# Designing a minibinder for a Pseudomonadaceae DUF3077 protein

The target is a DUF3077 domain-containing protein from Pseudomonadaceae, and the sequence used may be one domain of it. The site is a surface of strands and loops that mixes aromatic rings and prolines with charged side chains.

Target sequence: MQAKTLKSLIADHGVSFDAATIMNALVKTGHAEVFQYPSTTGSGVMKSFKRLTDQAEHLGVNKASMGHPFKTEPKFYAETFADLLNVVVCQLHEETAALAAAREGLEAV

Starting design, an 85-residue helical minibinder: SDDEDGDLGGLSPKARRRLMKRNLKVMVKDFAQFVDDMKEAGSPDAEDKIEERMDSAAKWYRNNFGADAAKEFRRQAEAVLKARQ

All structures here are modeled, so read every effect on binding as a prediction, not a measurement.

The binder's helix 1 lies along target Phe35, Arg51 and Lys63, while helix 2 meets the loops around target Pro38 and Pro69. Every swap is in the binder. Each variant is built on and compared with the working design, the best one up to that point.

## 1. Positions 7, 52 and 53

Together, p.Asp7Thr, p.Glu52Lys and p.Arg53Gln leave a far weaker predicted binder. Loop residue Asp7 only grazes the target, and Glu52 in helix 2 has no lasting contact. Its neighbor Arg53, however, hydrogen-bonds to the backbone of target Ser65, His68, Phe70 and Lys71. The variant cannot be placed reliably on the target. Glutamine's shorter reach and missing charge are plausible causes, though the swaps are not tested separately.

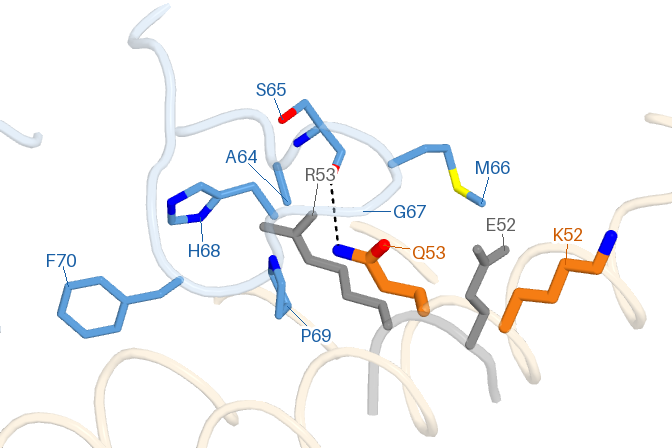
Binder swaps p.Arg53Gln and p.Glu52Lys beside target Ala64 through Phe70, with old side chains gray, new ones orange and target residues blue. The close-ups each come from a single predicted structure, whose polar contacts are dashed; the text follows the consensus of the predictions, so the two can differ.

## 2. Positions 6 and 60

The predicted effect of p.Gly6Lys with p.Trp60Ala on binding is negative. Gly6, in the N-terminal loop, has no consistent contact, whereas Trp60 in helix 2 rests against target Tyr37, Pro38, Thr40 and Phe70. No dependable complex emerges, perhaps because alanine's methyl group cannot cover that largely nonpolar patch.

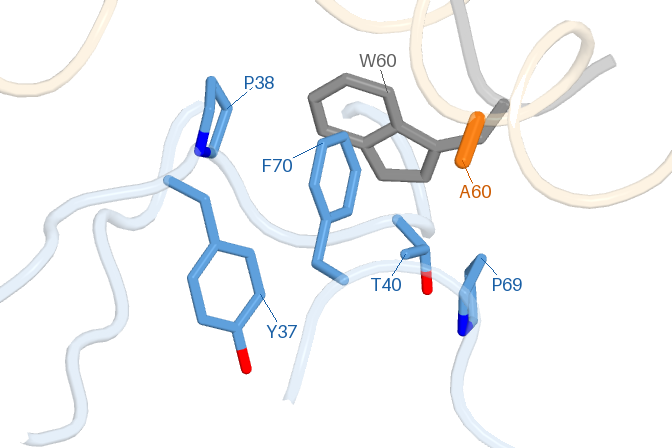
Binder swap p.Trp60Ala near target Tyr37, Pro38, Thr40 and Phe70.

## 3. Positions 60 and 80

Predicted affinity (p.Trp60Ala, p.Val80Ile): a decline from the working design. Val80 sits in helix 3, without a regular target contact, and the binding geometry is again uncertain. Alanine at 60 now accompanies a loss with two different partner swaps, which points to the missing bulk as the likely cause.

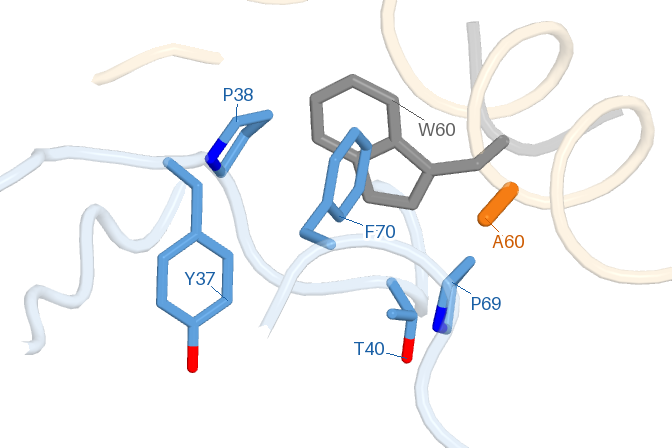
Binder swap p.Trp60Ala with target Tyr37, Pro38, Pro69 and Phe70.

## 4. Positions 37 and 57

For the p.Asp37Ile and p.Ala57Val variant, the interface is predicted to bind far worse. Asp37 in helix 1 forms a salt bridge with target Lys63, and Ala57 in helix 2 touches target Pro69. Isoleucine cannot pair with a charge, and branched valine may crowd the proline. With no trustworthy model of the complex, either explanation remains possible.

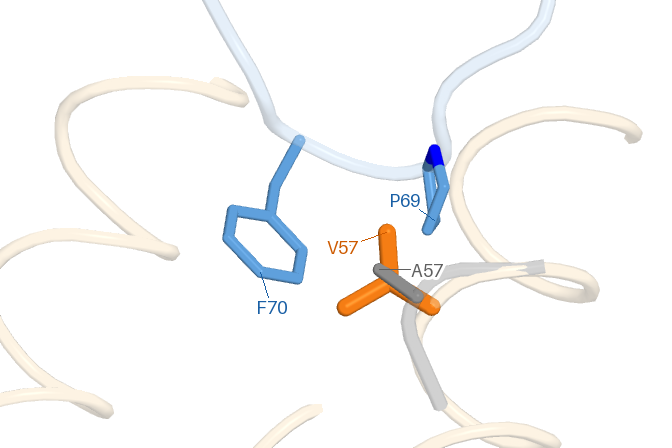
Binder swap p.Ala57Val near target Pro69 and Phe70, with the variant overlaid on the earlier design's pose.

## 5. Position 29

Predicted binding under p.Lys29Ile is severely impaired. Lys29 in helix 1 makes a salt bridge with target Asp54, while lying close to the like charge of target Arg51. Isoleucine removes both attraction and repulsion, and the variant finds no clear placement. This single swap suggests that the lysine's benefit outweighs its awkward neighbor.

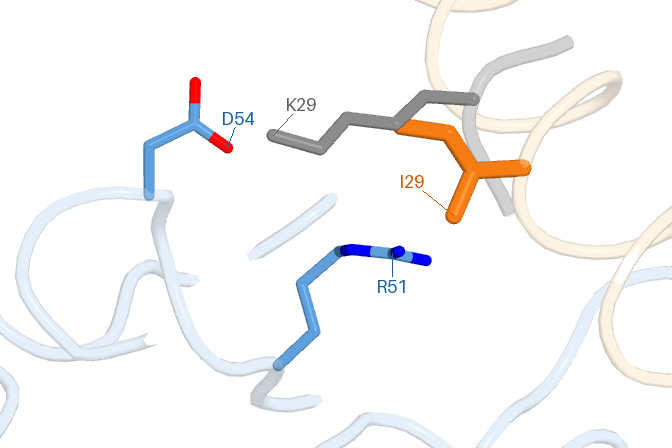
Binder swap p.Lys29Ile beside target Arg51 and Asp54.

## 6. Position 34

The swap p.Phe34Trp leaves the binder much weaker in the predictions. Phe34 in helix 1 lies against target Ala64, and with tryptophan the complex is no longer modeled convincingly. The larger ring may not fit there, or may disturb the binder's own helix packing.

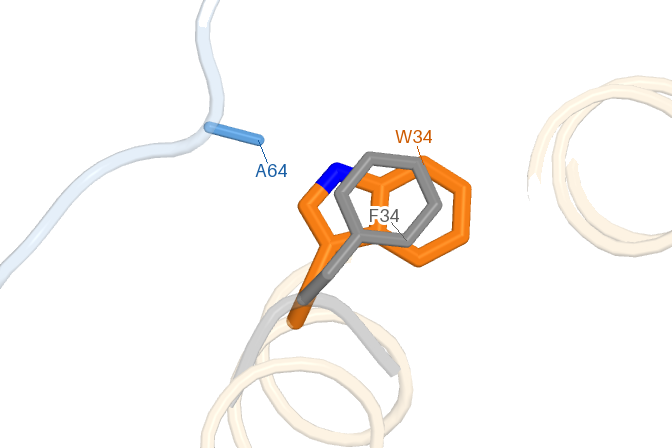
Binder swap p.Phe34Trp next to target Ala64.

## 7. Positions 30 and 57

The computed effect of p.Asp30Tyr with p.Ala57Ser on binding is strongly negative. Asp30 in helix 1 pairs with target Arg51 and touches target Thr72. Tyrosine puts a large ring in that polar spot, while serine brings a hydroxyl to the nonpolar contact with target Pro69. Either could explain why the variant has no well-defined binding mode.

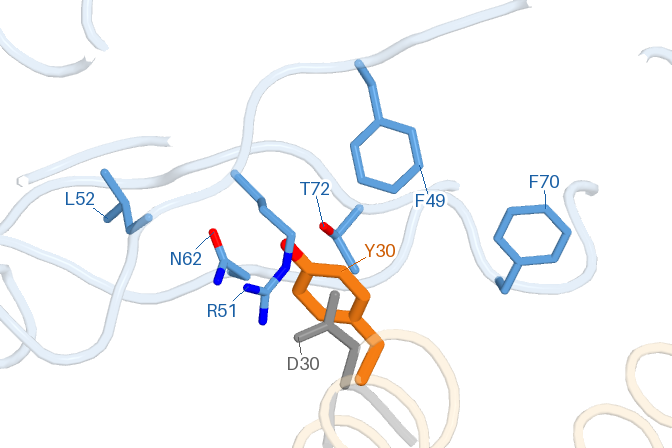
Binder swap p.Asp30Tyr near target Arg51, Phe70 and Thr72, superimposed on the earlier design's pose.

## 8. Positions 30 and 37

Predicted affinity (p.Asp30Leu, p.Asp37Ser): a steep decline from the working design. Helix 1 gives up the carboxylates that pair with target Arg51 and Lys63, and no reliable complex results. Leucine is close to aspartate in shape but its side chain cannot hydrogen-bond, and serine is short and neutral. Lost polar contacts are a likely cause, and the starting sequence remains the working design.

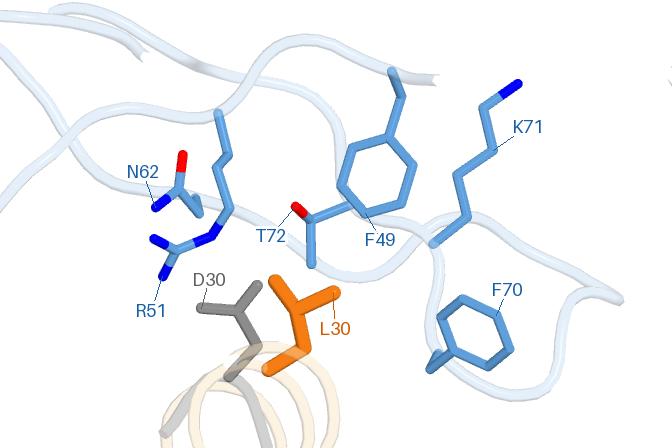
Binder swap p.Asp30Leu near target Arg51, Phe70 and Thr72, overlaid on the earlier design's pose.

## 9. Positions 26 and 60

For the p.Val26Ala and p.Trp60Met variant, the interface is predicted to bind better. Ala26 in helix 1 still touches target Phe35 and Arg51. Met60 lets go of target Tyr37 but keeps Pro38, Thr40 and Phe70. Elsewhere, binder Met27 reaches target Phe35, and binder Arg53 and Asn63 gain hydrogen bonds to the backbone of target Pro69 and Thr40, respectively.

Flexible methionine may cover the patch, as alanine cannot, while letting the helices settle better than tryptophan does. Both swaps enter the working design.

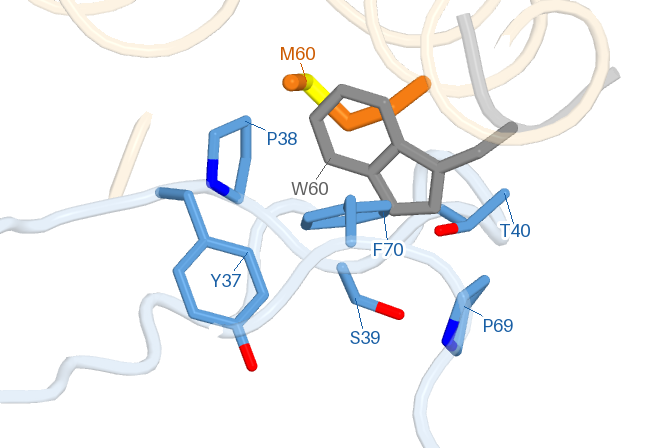
Binder swap p.Trp60Met among target Tyr37, Pro38, Thr40 and Phe70.

## 10. Positions 37 and 64

Modeled binding under p.Asp37Gln and p.Asn64Thr is heavily impaired. Glutamine removes the charge facing target Lys63. Asn64 in helix 2 leans on target Pro38 and hydrogen-bonds to the backbone of target Ser39, which the shorter, branched threonine may not reach. The variant's placement is too uncertain to separate these effects.

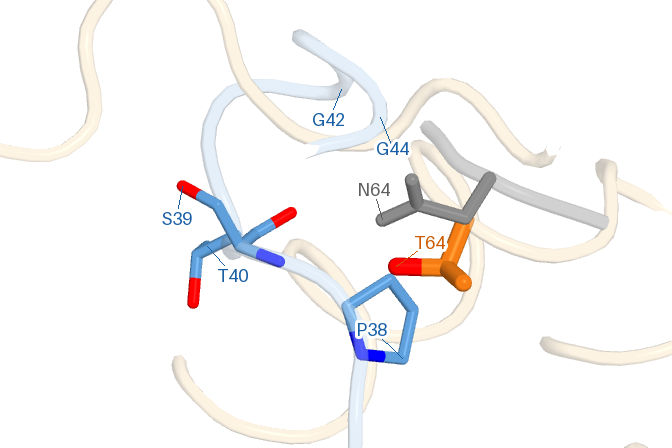
Binder swap p.Asn64Thr near target Pro38, Ser39 and Thr40, superimposed on the earlier design's pose.

## 11. Position 26

The swap p.Ala26Val leaves a stronger predicted binder and is kept. Both residues touch target Phe35 and Arg51, so valine probably just fills the space more fully. The working design now differs from the start only by p.Trp60Met, which credits the gain in variant 9 to methionine.

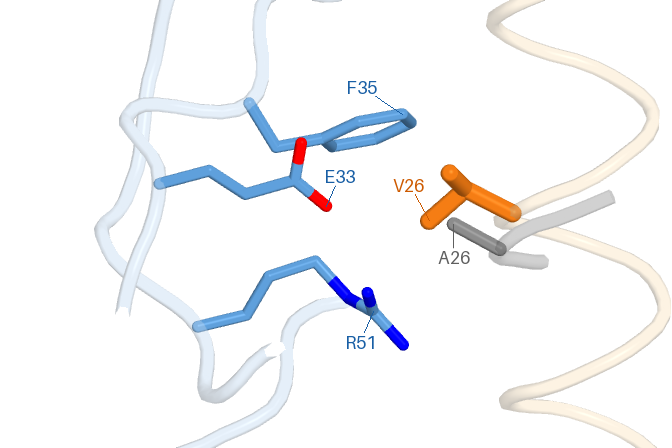
Binder swap p.Ala26Val beside target Glu33, Phe35 and Arg51.

## 12. Positions 26, 64 and 65

The predicted effect of p.Val26Ile, p.Asn64Val and p.Phe65Met on binding is sharply negative. Isoleucine adds bulk against target Phe35 and Arg51, and valine cannot make Asn64's hydrogen bond to target Ser39. Methionine replaces the helix 2 ring that rests on target Pro38. No credible complex forms in the models, and no one swap can be blamed, although both variants lacking Asn64 fare poorly.

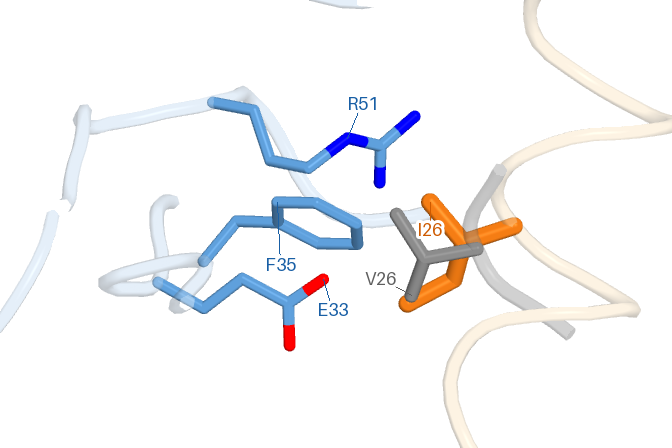
Binder swap p.Val26Ile facing target Glu33, Phe35 and Arg51.

## 13. Positions 7 and 61

Predicted affinity (p.Asp7Thr, p.Tyr61Phe): an improvement over the working design. Thr7 only brushes target Gly44 and Met46, as Asp7 does, and neither ring at position 61 in helix 2 engages the target consistently. Binder Asn23 gains a contact with target Tyr37, but the swapped residues' own contacts do not explain the result. Both swaps carry forward, and Thr7 seems unlikely to account for the loss in variant 1.

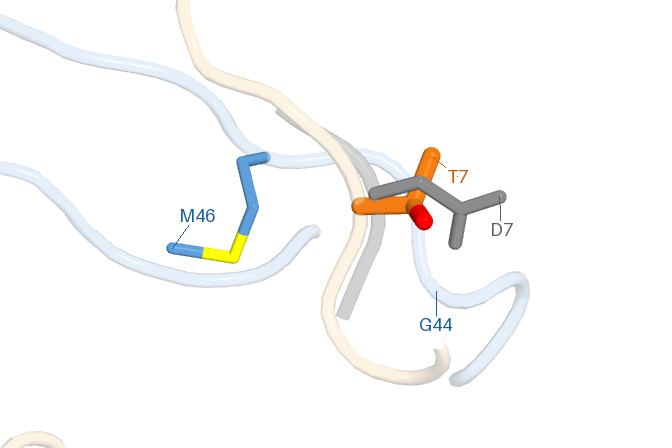
Binder swap p.Asp7Thr near target Gly44 and Met46.

## 14. Positions 27, 30 and 37

For the p.Met27Ile, p.Asp30Asn and p.Asp37Glu variant, the modeled interface binds better. In helix 1, Ile27 keeps target Phe35 and Phe70 but loses Tyr37. Asn30 trades the salt bridge with target Arg51 for a hydrogen bond to the backbone of target Phe70. Glu37 still touches target Lys63, without the salt bridge, and now hydrogen-bonds to the backbone of target Ala64.

Binder Phe34 and Met38 also reach target Met66. Against that, binder Gln33 leaves target Val61, Arg53 loses its contacts with target Ala64 and Phe70, and Lys29 is again near target Arg51.

The original salt bridges at 30 and 37 thus appear replaceable when other polar contacts take over. All three swaps are adopted, with none individually credited.

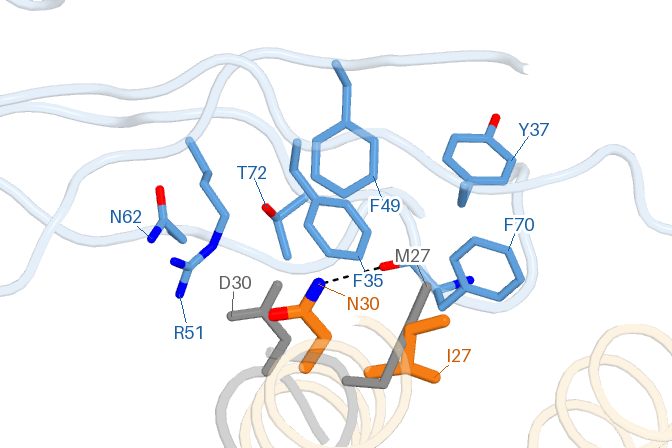
Binder swaps p.Asp30Asn and p.Met27Ile near target Phe35, Arg51, Phe70 and Thr72.

## 15. Position 23

Predicted binding under p.Asn23Phe is greatly impaired. Asn23 in helix 1 sits against target Phe35 and Tyr37 and hydrogen-bonds to the backbone of target Gln36. Despite those aromatic neighbors, phenylalanine yields no dependable placement, probably because it is too bulky and cannot supply the hydrogen bond.

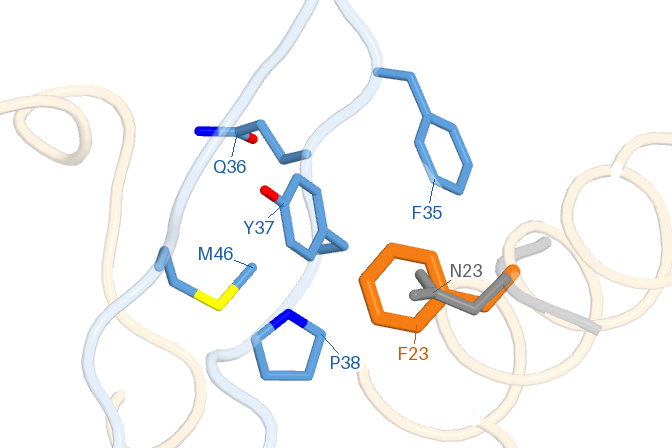
Binder swap p.Asn23Phe beside target Phe35, Gln36 and Tyr37.

## 16. Positions 8 and 65

The pair p.Leu8Phe and p.Phe65Trp leaves a binder predicted to be about equally good. In the loop, Phe8 keeps leucine's packing and main-chain hydrogen bond with target Gly44, and adds target Pro38 and Met46. Trp65 rests on target Pro38 as phenylalanine does. The extra contact brings no evident gain, and neither swap is kept.

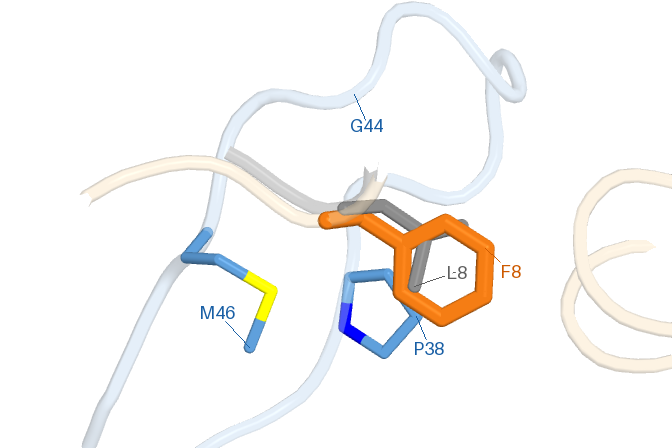
Binder swap p.Leu8Phe near target Pro38, Gly44 and Met46.

## 17. Position 26

The predicted effect of p.Val26Ala on binding is negative. Alanine keeps target Phe35 but no longer reaches target Arg51. Binder Ile27 loses target Phe35, and Lys29 moves away from both target Asp54 and Arg51. New contacts from binder Asn30 to the backbone of target Lys71, and from Glu37 to target Met66, apparently do not compensate. Valine may help seat helix 1, consistent with variant 11, and it stays.

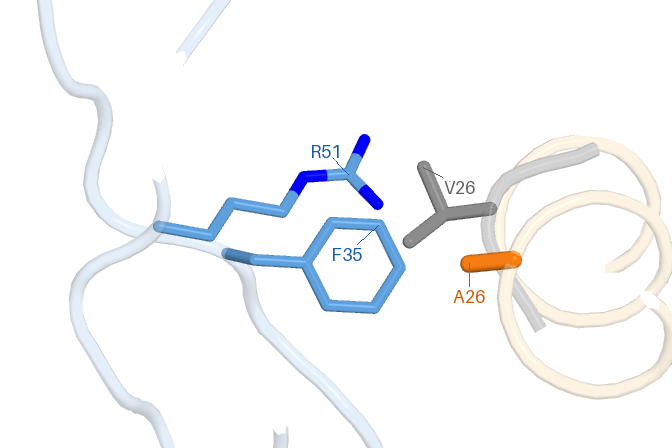
Binder swap p.Val26Ala beside target Phe35 and Arg51.

## The resulting design

The best design is variant 14, which carries p.Asp7Thr, p.Met27Ile, p.Asp30Asn, p.Asp37Glu, p.Trp60Met and p.Tyr61Phe. It is predicted to bind far better than the start, with a confidently modeled interface.

Final sequence: SDDEDGTLGGLSPKARRRLMKRNLKVIVKNFAQFVDEMKEAGSPDAEDKIEERMDSAAKMFRNNFGADAAKEFRRQAEAVLKARQ

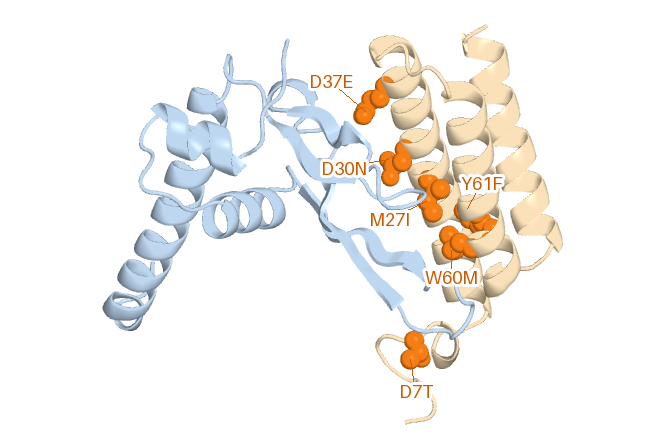
The whole final complex, with the target pale blue, the binder pale orange and side chains that differ from the start as orange spheres.

## What this target wants from a binder

The predictions favor moderately sized nonpolar side chains over the target's rings. Binder Val26 and Ile27 cover target Phe35, Phe34 meets target Ala64 and Met66, and Met60 spans target Pro38, Thr40 and Phe70. Single-swap comparisons support valine over alanine at 26, phenylalanine over tryptophan at 34, and methionine over tryptophan at 60.

They also favor polar side chains that reach the target's exposed backbone: binder Asn23, Asn30, Glu37, Arg53 and Asn64. Of these, only Asn23 is tested alone. Binder Lys29 supplies a positive charge for target Asp54.

The swaps to avoid, on these predictions, are phenylalanine at 23, isoleucine at 29, tryptophan at 34 and alanine at 26 or 60. Evidence from combined swaps also argues, less firmly, against hydrophobic residues at 30, 37 or 64, serine or glutamine at 37, and replacing Arg53 or Ala57. Larger rings at 8 and 65 are tolerated together but offer no predicted advantage.